# Mutating a nanobody against an archaeal PadR regulator

The target is a PadR family transcriptional regulator from a Candidatus Bathyarchaeota archaeon.

Target sequence: MSENTHSELRRRFVRSFLDLIVLRMLLDEPLWGYRIMSRMMEAYGIKVGPPVIYPLLESLESEGLLECNEIYEGKRKRKVYNTTPLGVEKIKQFADVLGEFSGSV

Starting nanobody, numbered sequentially along the chain: EVQLVESGGGLVQPGGSLRLSCAASGRPISEYTMGWFRQAPGQEREFVALIYTVGGDPDYSDSAKGRFTISRDNAKNTVYLQMNSLKPEDTGVYFCAAFGRLGSPRIYWGQGTQVTVSS

Predicted complex (target, then binder):
């Protein structure tokens, strides 16, 4: 069915560029890890679980593409992430690449 | 840039209610994830509630769920915290926060407003 093909292509696109999609999402609004997962489902219809999202966030933070604010809830620390200026530059590079492909199809 | 001024704190008996206000200036609050935090003496400033710029339910700490409601009025550039069923454990200084966007300070804080819950 054509809907299955469209859904499969969207899933592949999102999974292939998850880091950049997350960077773009966190440019718009700082979010916790679990809120990022729910926003992925709401915005793209894609289930992304903790074993995928948390290592990704850690990797992006270590690369300087994300930063976080540590805040407390009782004795627990929680992280709210947002995209850095370096992350914005990476999003811009991605947008340039997409523009090249869009123009050629 | 955004400046935040809290008000509405005071002394209240256990079981009572208070409504905190956070008036913002300099920038529209519609541009920020807004939050309320509190700090008791000798403790870290802890999360109470967050309200996002885009849809979705607000987030609450476990201690706030079911008793506190965060809301925003973008036209008045003001964020509120309705606190019901107050307990002595809710005593502390309550701070309004605006989570910074790209290239800005990470969190903008107000001066705080004291809430005291005691007999």
């Amino acid at each position: 069915m054509s809907e299955n093909t469209h859904s499969e292509l969207r899933r592949r696109f999102v999974r292939s560029f998850l880091d950049l999609i997350v960077l773009r999402m966190l440019l718009d609004e700082p979010l916790w890890g679990y809120r990022i997962m729910s926003r992925m489902m709401e915005a793209y219809g894609i289930k992304v679980g903790p074993p995928v999202i948390y290592p990704l966030l850690e990797s992006l933070e270590s690369e300087g593409l994300l930063e976080c604010n540590e805040i407390y809830e009782g004795k627990r620390k929680r992280k709210v992430y947002n995209t850095t200026p370096l992350g914005v530059e990476k999003i811009k590079q991605f947008a340039d690449v997409l523009g090249e492909f869009s123009g050629s199809v | 840039e955004v400046q935040l001024v809290e008000s509405g704190g005071g002394l209240v008996q256990p079981g009572g209610s208070l409504r905190l206000s956070c008036a913002a200036s300099g920038r529209p609050i519609s541009e920020y994830t807004m939050g309320w935090f509190r700090q008791a003496p000798g403790q870290e400033r802890e999360f109470v509630a967050l309200i996002y710029t885009v849809g979705g339910d607000p987030d609450y700490s476990d201690s706030a769920k079911g008793r506190f409601t965060i809301s925003r009025d973008n036209a008045k550039n003001t964020v509120y915290l309705q606190m019901n069923s107050l307990k002595p454990e809710d005593t502390g200084v309550y701070f309004c926060a605006a989570f910074g966007r790209l290239g800005s300070p990470r969190i903008y804080w107000g001066q705080g407003t004291q809430v005291t819950v005691s007999s």

All structures and binding effects described here are computed, and none has been measured.

## CDR1 and CDR2 around the target's Glu29

The first variant, T53W, replaces a CDR2 threonine that hydrogen-bonds to the target's Glu29 through both backbone and side chain. With this mutation, affinity will probably decrease. No reliable binding pose emerges, perhaps because tryptophan is too bulky to stand in for a small hydroxyl-bearing residue. The starting design remains the parent, the best design so far, on which each variant is built.

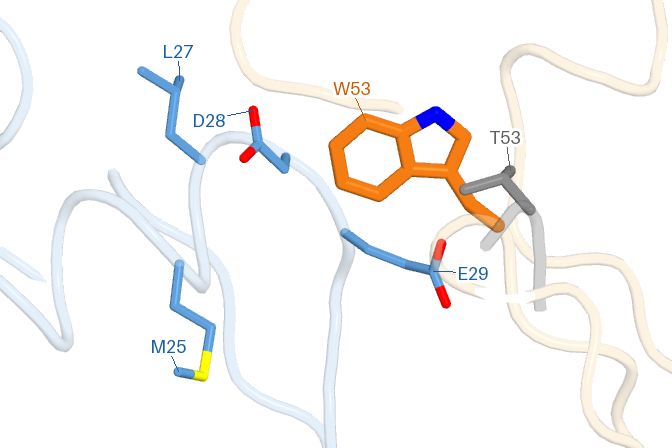
T53W laid onto the parent's pose near target Asp28 and Glu29, with the old side chain gray, the new one orange and target residues blue. These views use one predicted model apiece and draw its polar contacts as dashes; the discussion ignores those that don't recur across predictions.

T33A trims a CDR1 threonine that only grazes the target's Glu29 and Pro30. The modelled complex appears less stable than the parent's. Its pose is uncertain, but even this light contact may need more than alanine's methyl group. Thr33 stays.

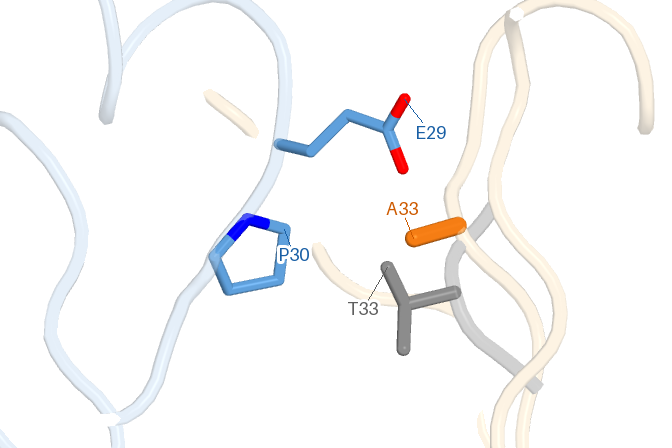
T33A beside target Glu29 and Pro30.

## CDR3 and its neighboring loops

In CDR3, Leu102 rests against the target's Leu27 and Val88. If we introduce L102Y, we can expect tighter binding. Tyrosine keeps the Leu27 contact, while the binder's Pro105 meets target Glu67 and its Arg106 lets go of Glu67 and Asn69. A broad ring may suit this largely nonpolar patch, though the contacts alone do not explain the gain. This variant becomes the parent.

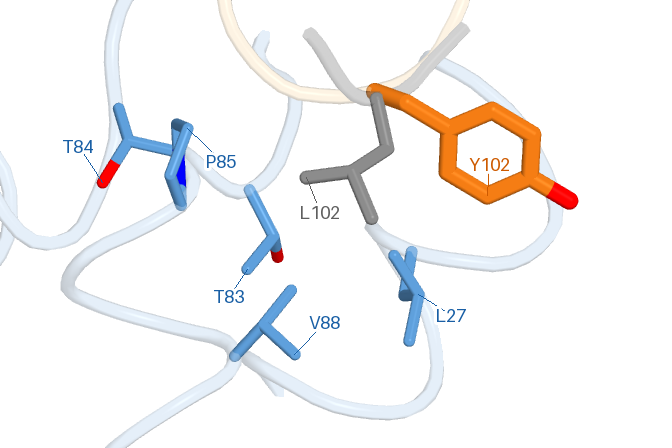
L102Y among target Leu27, Thr84, Pro85 and Val88.

Back in CDR2, Val54 donates or accepts a backbone hydrogen bond with the target's Glu29. V54T presumably makes the binder inferior to the parent, so it is dropped. The variant cannot be placed with confidence, and a backbone contact does not explain why a side chain of nearly the same shape should matter.

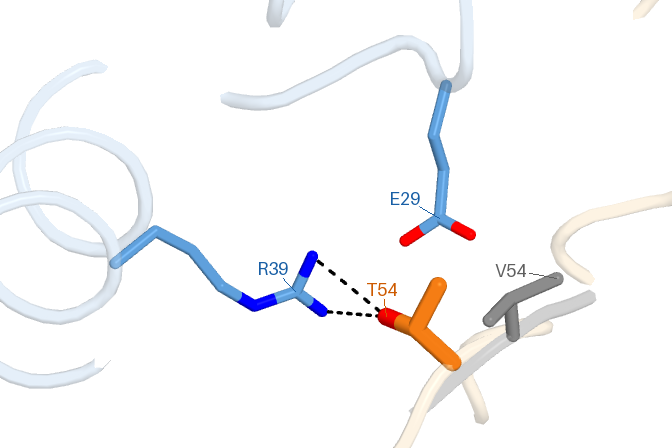
V54T near target Glu29 and Arg39.

CDR3's Pro105 lies against the target's Glu67. Given P105L, the binder will likely bind worse. Leucine keeps that contact, reaches target Asn82 and makes a backbone hydrogen bond to Asn69, while the binder's Arg101 meets target Asp28. These additions may not repay the loss of proline's rigidity, and Pro105 is retained.

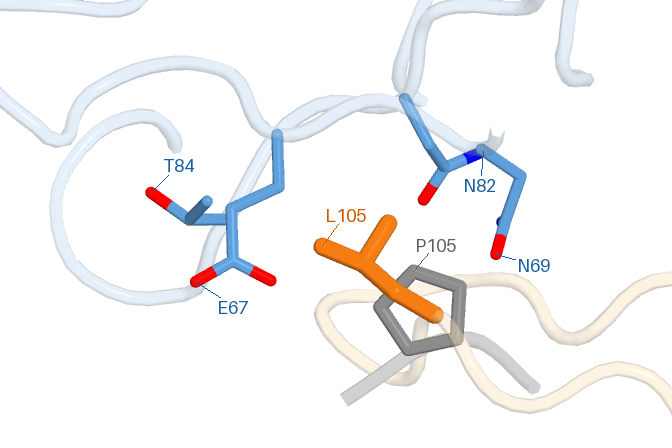
P105L with target Glu67, Asn69 and Asn82.

Further along CDR3, Ile107 leans on Asn69 in a target strand. Under I107A, the interface is predicted to become much weaker. No convincing pose remains, which suggests that isoleucine's bulk supports either the contact or the loop itself. The mutation is discarded.

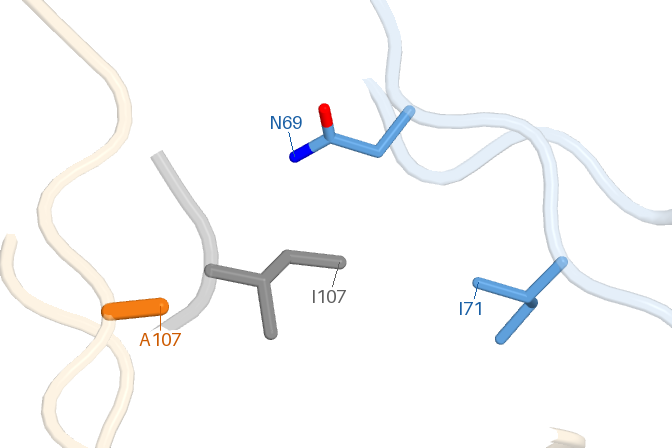
I107A near target Asn69 and Ile71.

## The loops facing Glu29 and Pro30

T53N puts another polar residue where the binder's threonine hydrogen-bonds to target Glu29. Affinity will probably fall sharply, and the parent stands. As with tryptophan, the pose is unresolved. Asparagine can form hydrogen bonds too, so the site seems to depend on threonine's particular shape and hydroxyl placement.

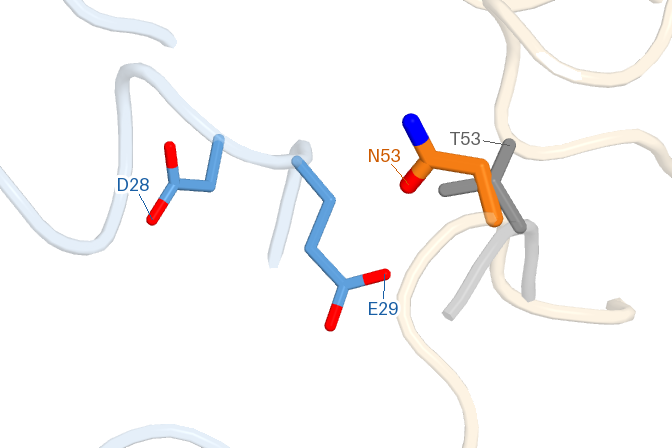
T53N beside target Asp28 and Glu29.

In the current parent, CDR1's Thr33 forms a hydrogen bond to the target's Glu29. Carrying T33V, the modelled complex appears more stable. Valine nestles against Glu29 and Pro30, and the binder's Phe99 gains contact with target Ile71, although Val54 loses its backbone bond to Glu29. Taken with alanine, this suggests that filling the space with a branched side chain matters more than offering a hydroxyl. T33V is carried forward.

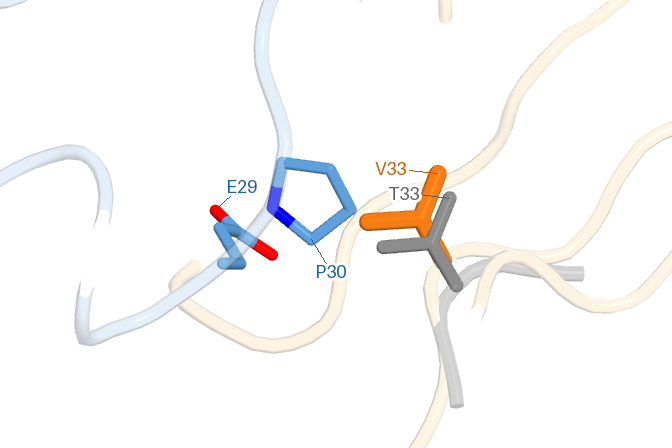
T33V against target Glu29 and Pro30.

The binder's Val54 now touches target Glu29 without that hydrogen bond. If we introduce V54T here, we can expect much looser binding. There is again no trustworthy pose. Added polarity might be costly in this arrangement, but the contacts cannot establish that. Valine stays.

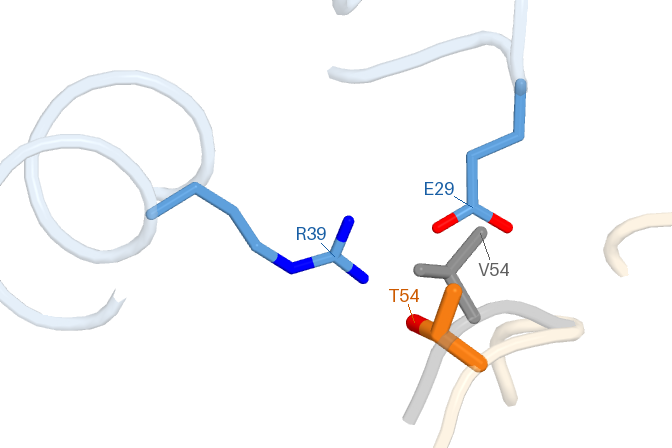
V54T laid onto the parent's pose by target Glu29 and Arg39.

## CDR3 at the Leu27 patch

By this stage, the binder's Tyr102 spreads across target Leu27, Thr84, Pro85 and Val88. Y102G presumably makes the binder far inferior to the parent, and it is set aside. The prediction settles on no clear complex. Glycine removes all the side-chain packing and loosens the loop, consistent with a patch that favors a large residue.

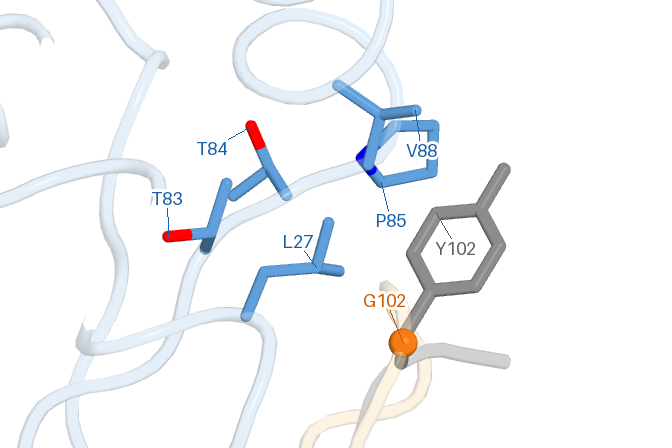
Y102G opposite target Leu27, Thr84, Pro85 and Val88.

## CDR2 along Trp32, Arg35 and Arg39

The binder's Tyr52 sits against target Glu29, Leu31 and Arg35 and hydrogen-bonds to Trp32. Given Y52W, the binder will likely bind far worse. Its placement becomes unreliable, plausibly because the larger ring fits poorly and lacks tyrosine's hydroxyl. Tyr52 is kept.

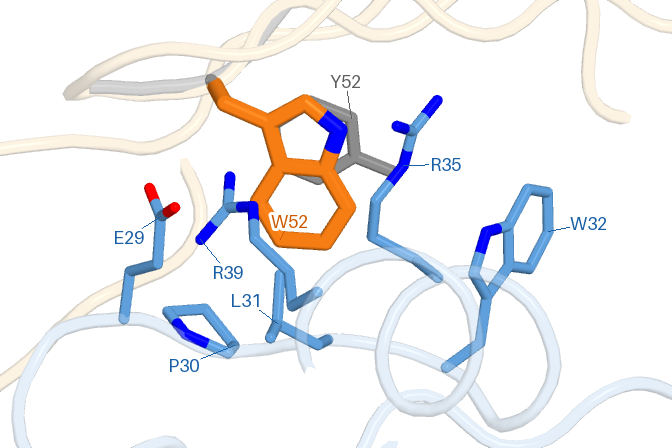
Y52W laid onto the parent's pose among target Glu29, Leu31, Trp32 and Arg35.

CDR2's Pro58 only brushes the target's Arg35. Under P58Q, the interface is predicted to become stronger. Glutamine makes hardly any contact either, but its neighbors change: the binder's Val54 gains backbone hydrogen bonds to target Glu29 and Arg39 and packs against Arg39, while Asp57 loses a backbone bond to Arg35. Removing proline may let the loop settle more favorably. This variant is the new parent.

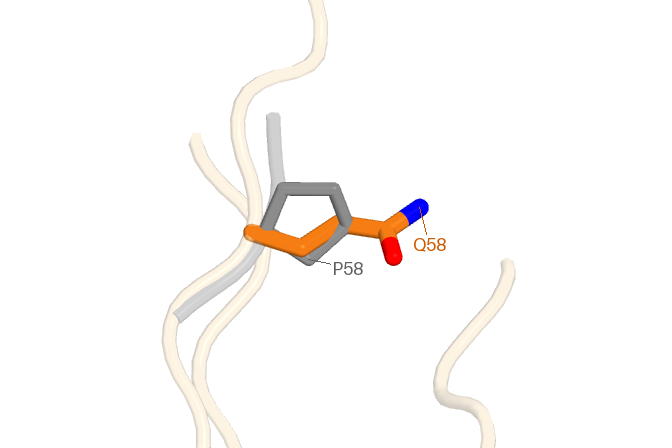
P58Q, with no target residue close enough to be drawn.

The binder's Val54 now has both packing and backbone hydrogen bonds with target Glu29 and Arg39. With V54T on this parent, affinity will probably stay about the same. Threonine preserves the backbone bonds and the Arg39 packing, and trades packing on Glu29 for a side-chain hydrogen bond. The cost of this mutation thus seems to depend on the surrounding loop. With no predicted gain, the parent is unchanged.

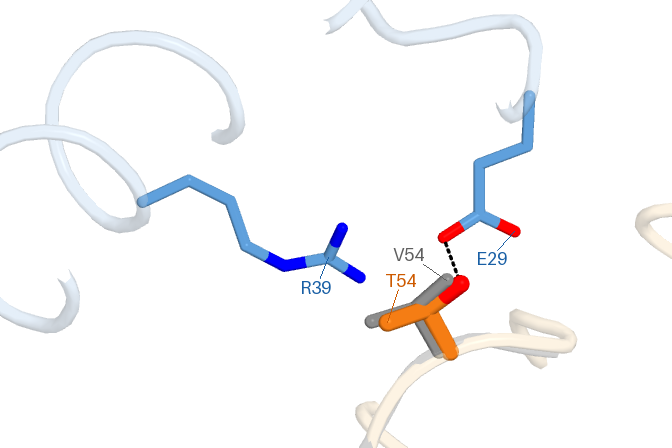
V54T with target Glu29 and Arg39.

Y52I removes the binder's ring that contacts target Glu29, Leu31 and Arg35 and hydrogen-bonds to Trp32. The modelled complex appears far less stable than the parent's, so tyrosine stays. No dependable pose is found. Isoleucine is hydrophobic, but probably cannot replace a flat ring with a polar tip.

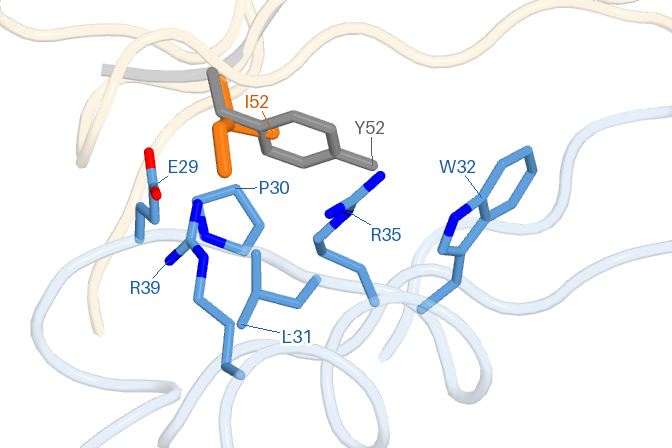
Y52I laid onto the parent's pose near target Glu29, Leu31, Trp32 and Arg35.

The binder's Asp59 touches and hydrogen-bonds to target Trp32, and forms a salt bridge with Arg35. If we introduce D59V, we can expect much looser binding. The binding mode is left in doubt, likely because valine can supply neither the hydrogen bond nor the charge. The variant is abandoned.

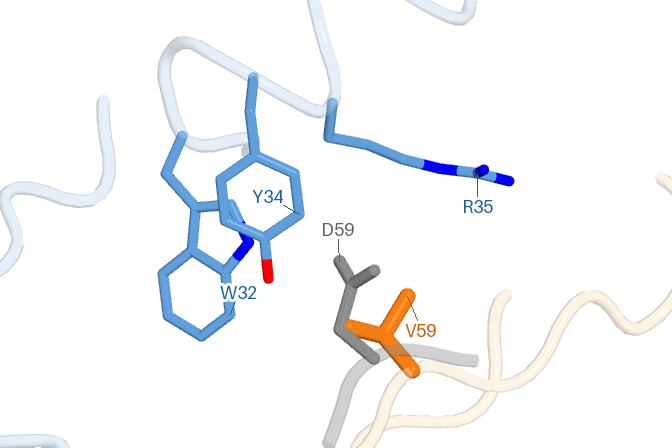
D59V near target Trp32, Tyr34 and Arg35.

At the base of CDR2, Leu50 presses against the target's Trp32. L50V presumably makes the binder far inferior to the parent. Valine holds no lasting contact with the target, and the binder's Phe99 loses touch with target Ile71. One carbon shorter, the side chain apparently fails to reach the tryptophan ring. Leucine is retained.

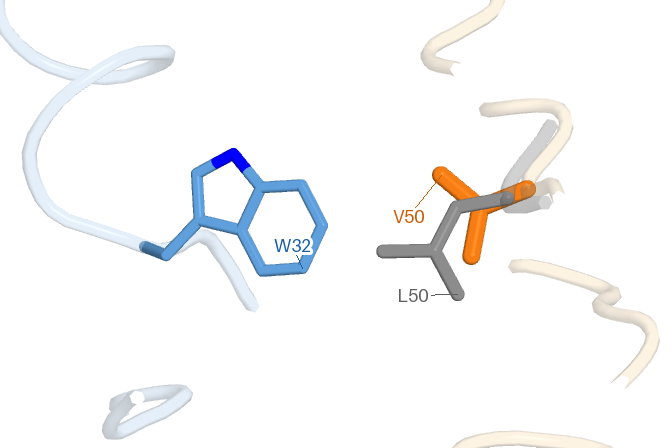
L50V opposite target Trp32.

Y52K places a flexible, positive side chain where the binder's tyrosine meets target Glu29, Leu31, Trp32 and Arg35. The binder will likely bind far worse, and the mutation is not kept. Once more the pose is unclear. Lysine could pair with Glu29, but might be repelled by Arg35, and like tryptophan and isoleucine it cannot reproduce tyrosine's ring and hydroxyl together.

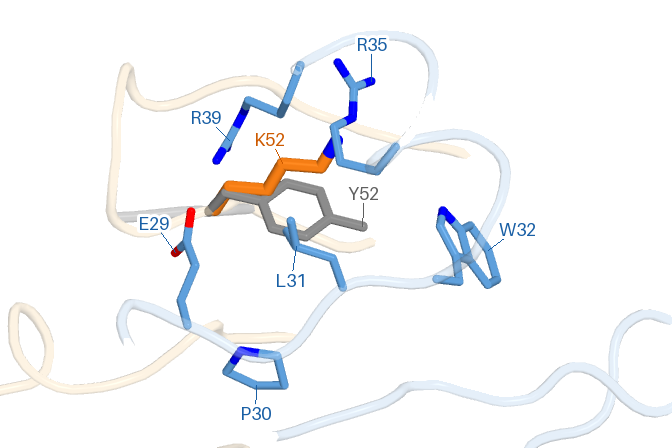
Y52K laid onto the parent's pose among target Glu29, Leu31, Trp32 and Arg35.

The binder's Asp57 lies against target Arg35 and forms salt bridges with Arg35 and Arg39, though it is also near the like-charged Glu42. Under D57N, the interface is predicted to become much weaker. No well-defined pose survives. Asparagine keeps the shape but drops the charge, so attraction to the arginines probably outweighs repulsion from Glu42. Asp57 stays.

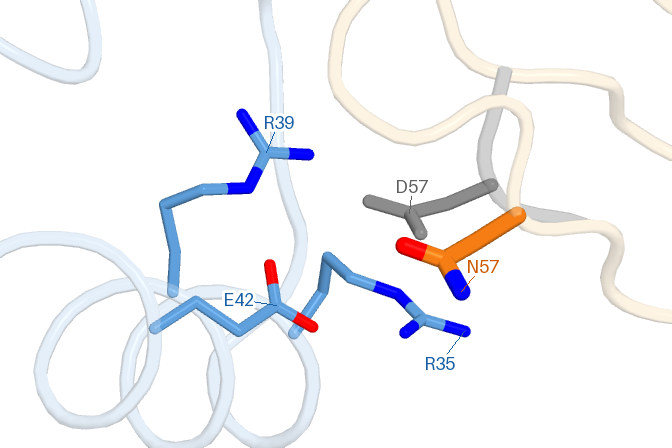
D57N near target Arg35, Arg39 and Glu42.

D57T replaces the same salt-bridging aspartate with a shorter, branched residue. Affinity will probably decrease, and the parent is kept. Threonine makes only glancing contact with target Arg35 and Arg39, again pointing to a need for negative charge. The contacts do not explain why it fares less badly than asparagine.

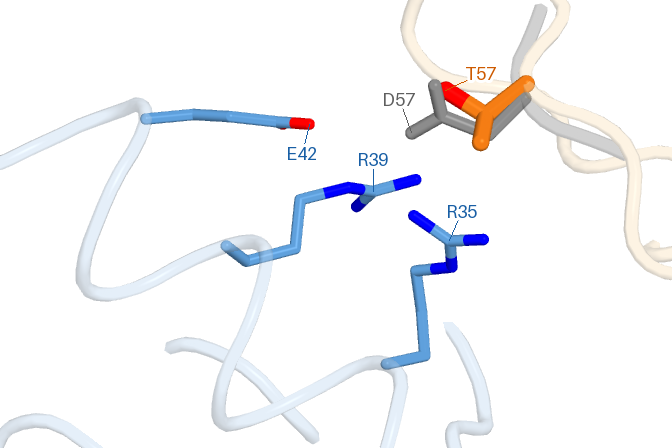
D57T beside target Arg35, Arg39 and Glu42.

## The whole interface

The best design carries T33V/P58Q/L102Y. It is predicted to bind far better than the starting nanobody, with moderate confidence in the modelled interface.

Final sequence: EVQLVESGGGLVQPGGSLRLSCAASGRPISEYVMGWFRQAPGQEREFVALIYTVGGDQDYSDSAKGRFTISRDNAKNTVYLQMNSLKPEDTGVYFCAAFGRYGSPRIYWGQGTQVTVSS

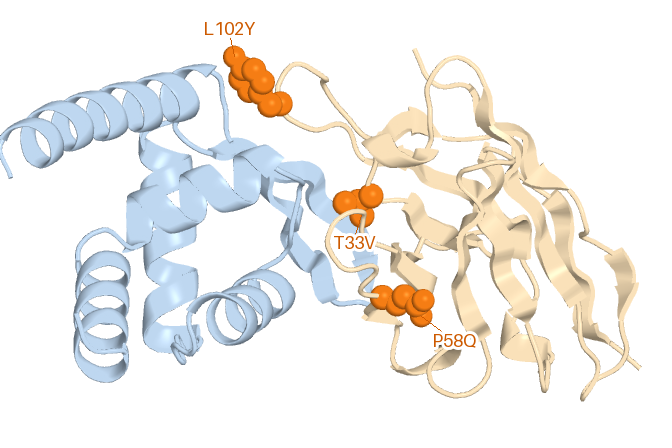
The final complex, with the target pale blue, the binder pale orange and the side chains that differ from the start as orange spheres.

The predictions favor a closely fitted CDR2. The binder's Leu50 reaches target Trp32, Tyr52 combines ring packing with a hydrogen bond to Trp32, and Thr53 bonds to Glu29. Negative charges at binder positions 57 and 59 complement target Arg35, with Asp57 also engaging Arg39. Glutamine is preferred to proline at binder position 58, and only with it in place does threonine match valine at 54.

Elsewhere, the predictions favor a branched nonpolar residue at binder position 33 against target Glu29 and Pro30, a large aromatic at 102 over the Leu27 patch, proline at 105 and isoleucine's bulk at 107. The binder's framework residues Phe37, Glu44, Glu46 and Phe47 also meet the target's stretch from Ile71 to Gly74, though none was varied. The changes to avoid are shrinking the packing residues at 33, 50, 102 and 107, replacing Tyr52 or Thr53, and neutralizing the aspartates that face the target's arginines.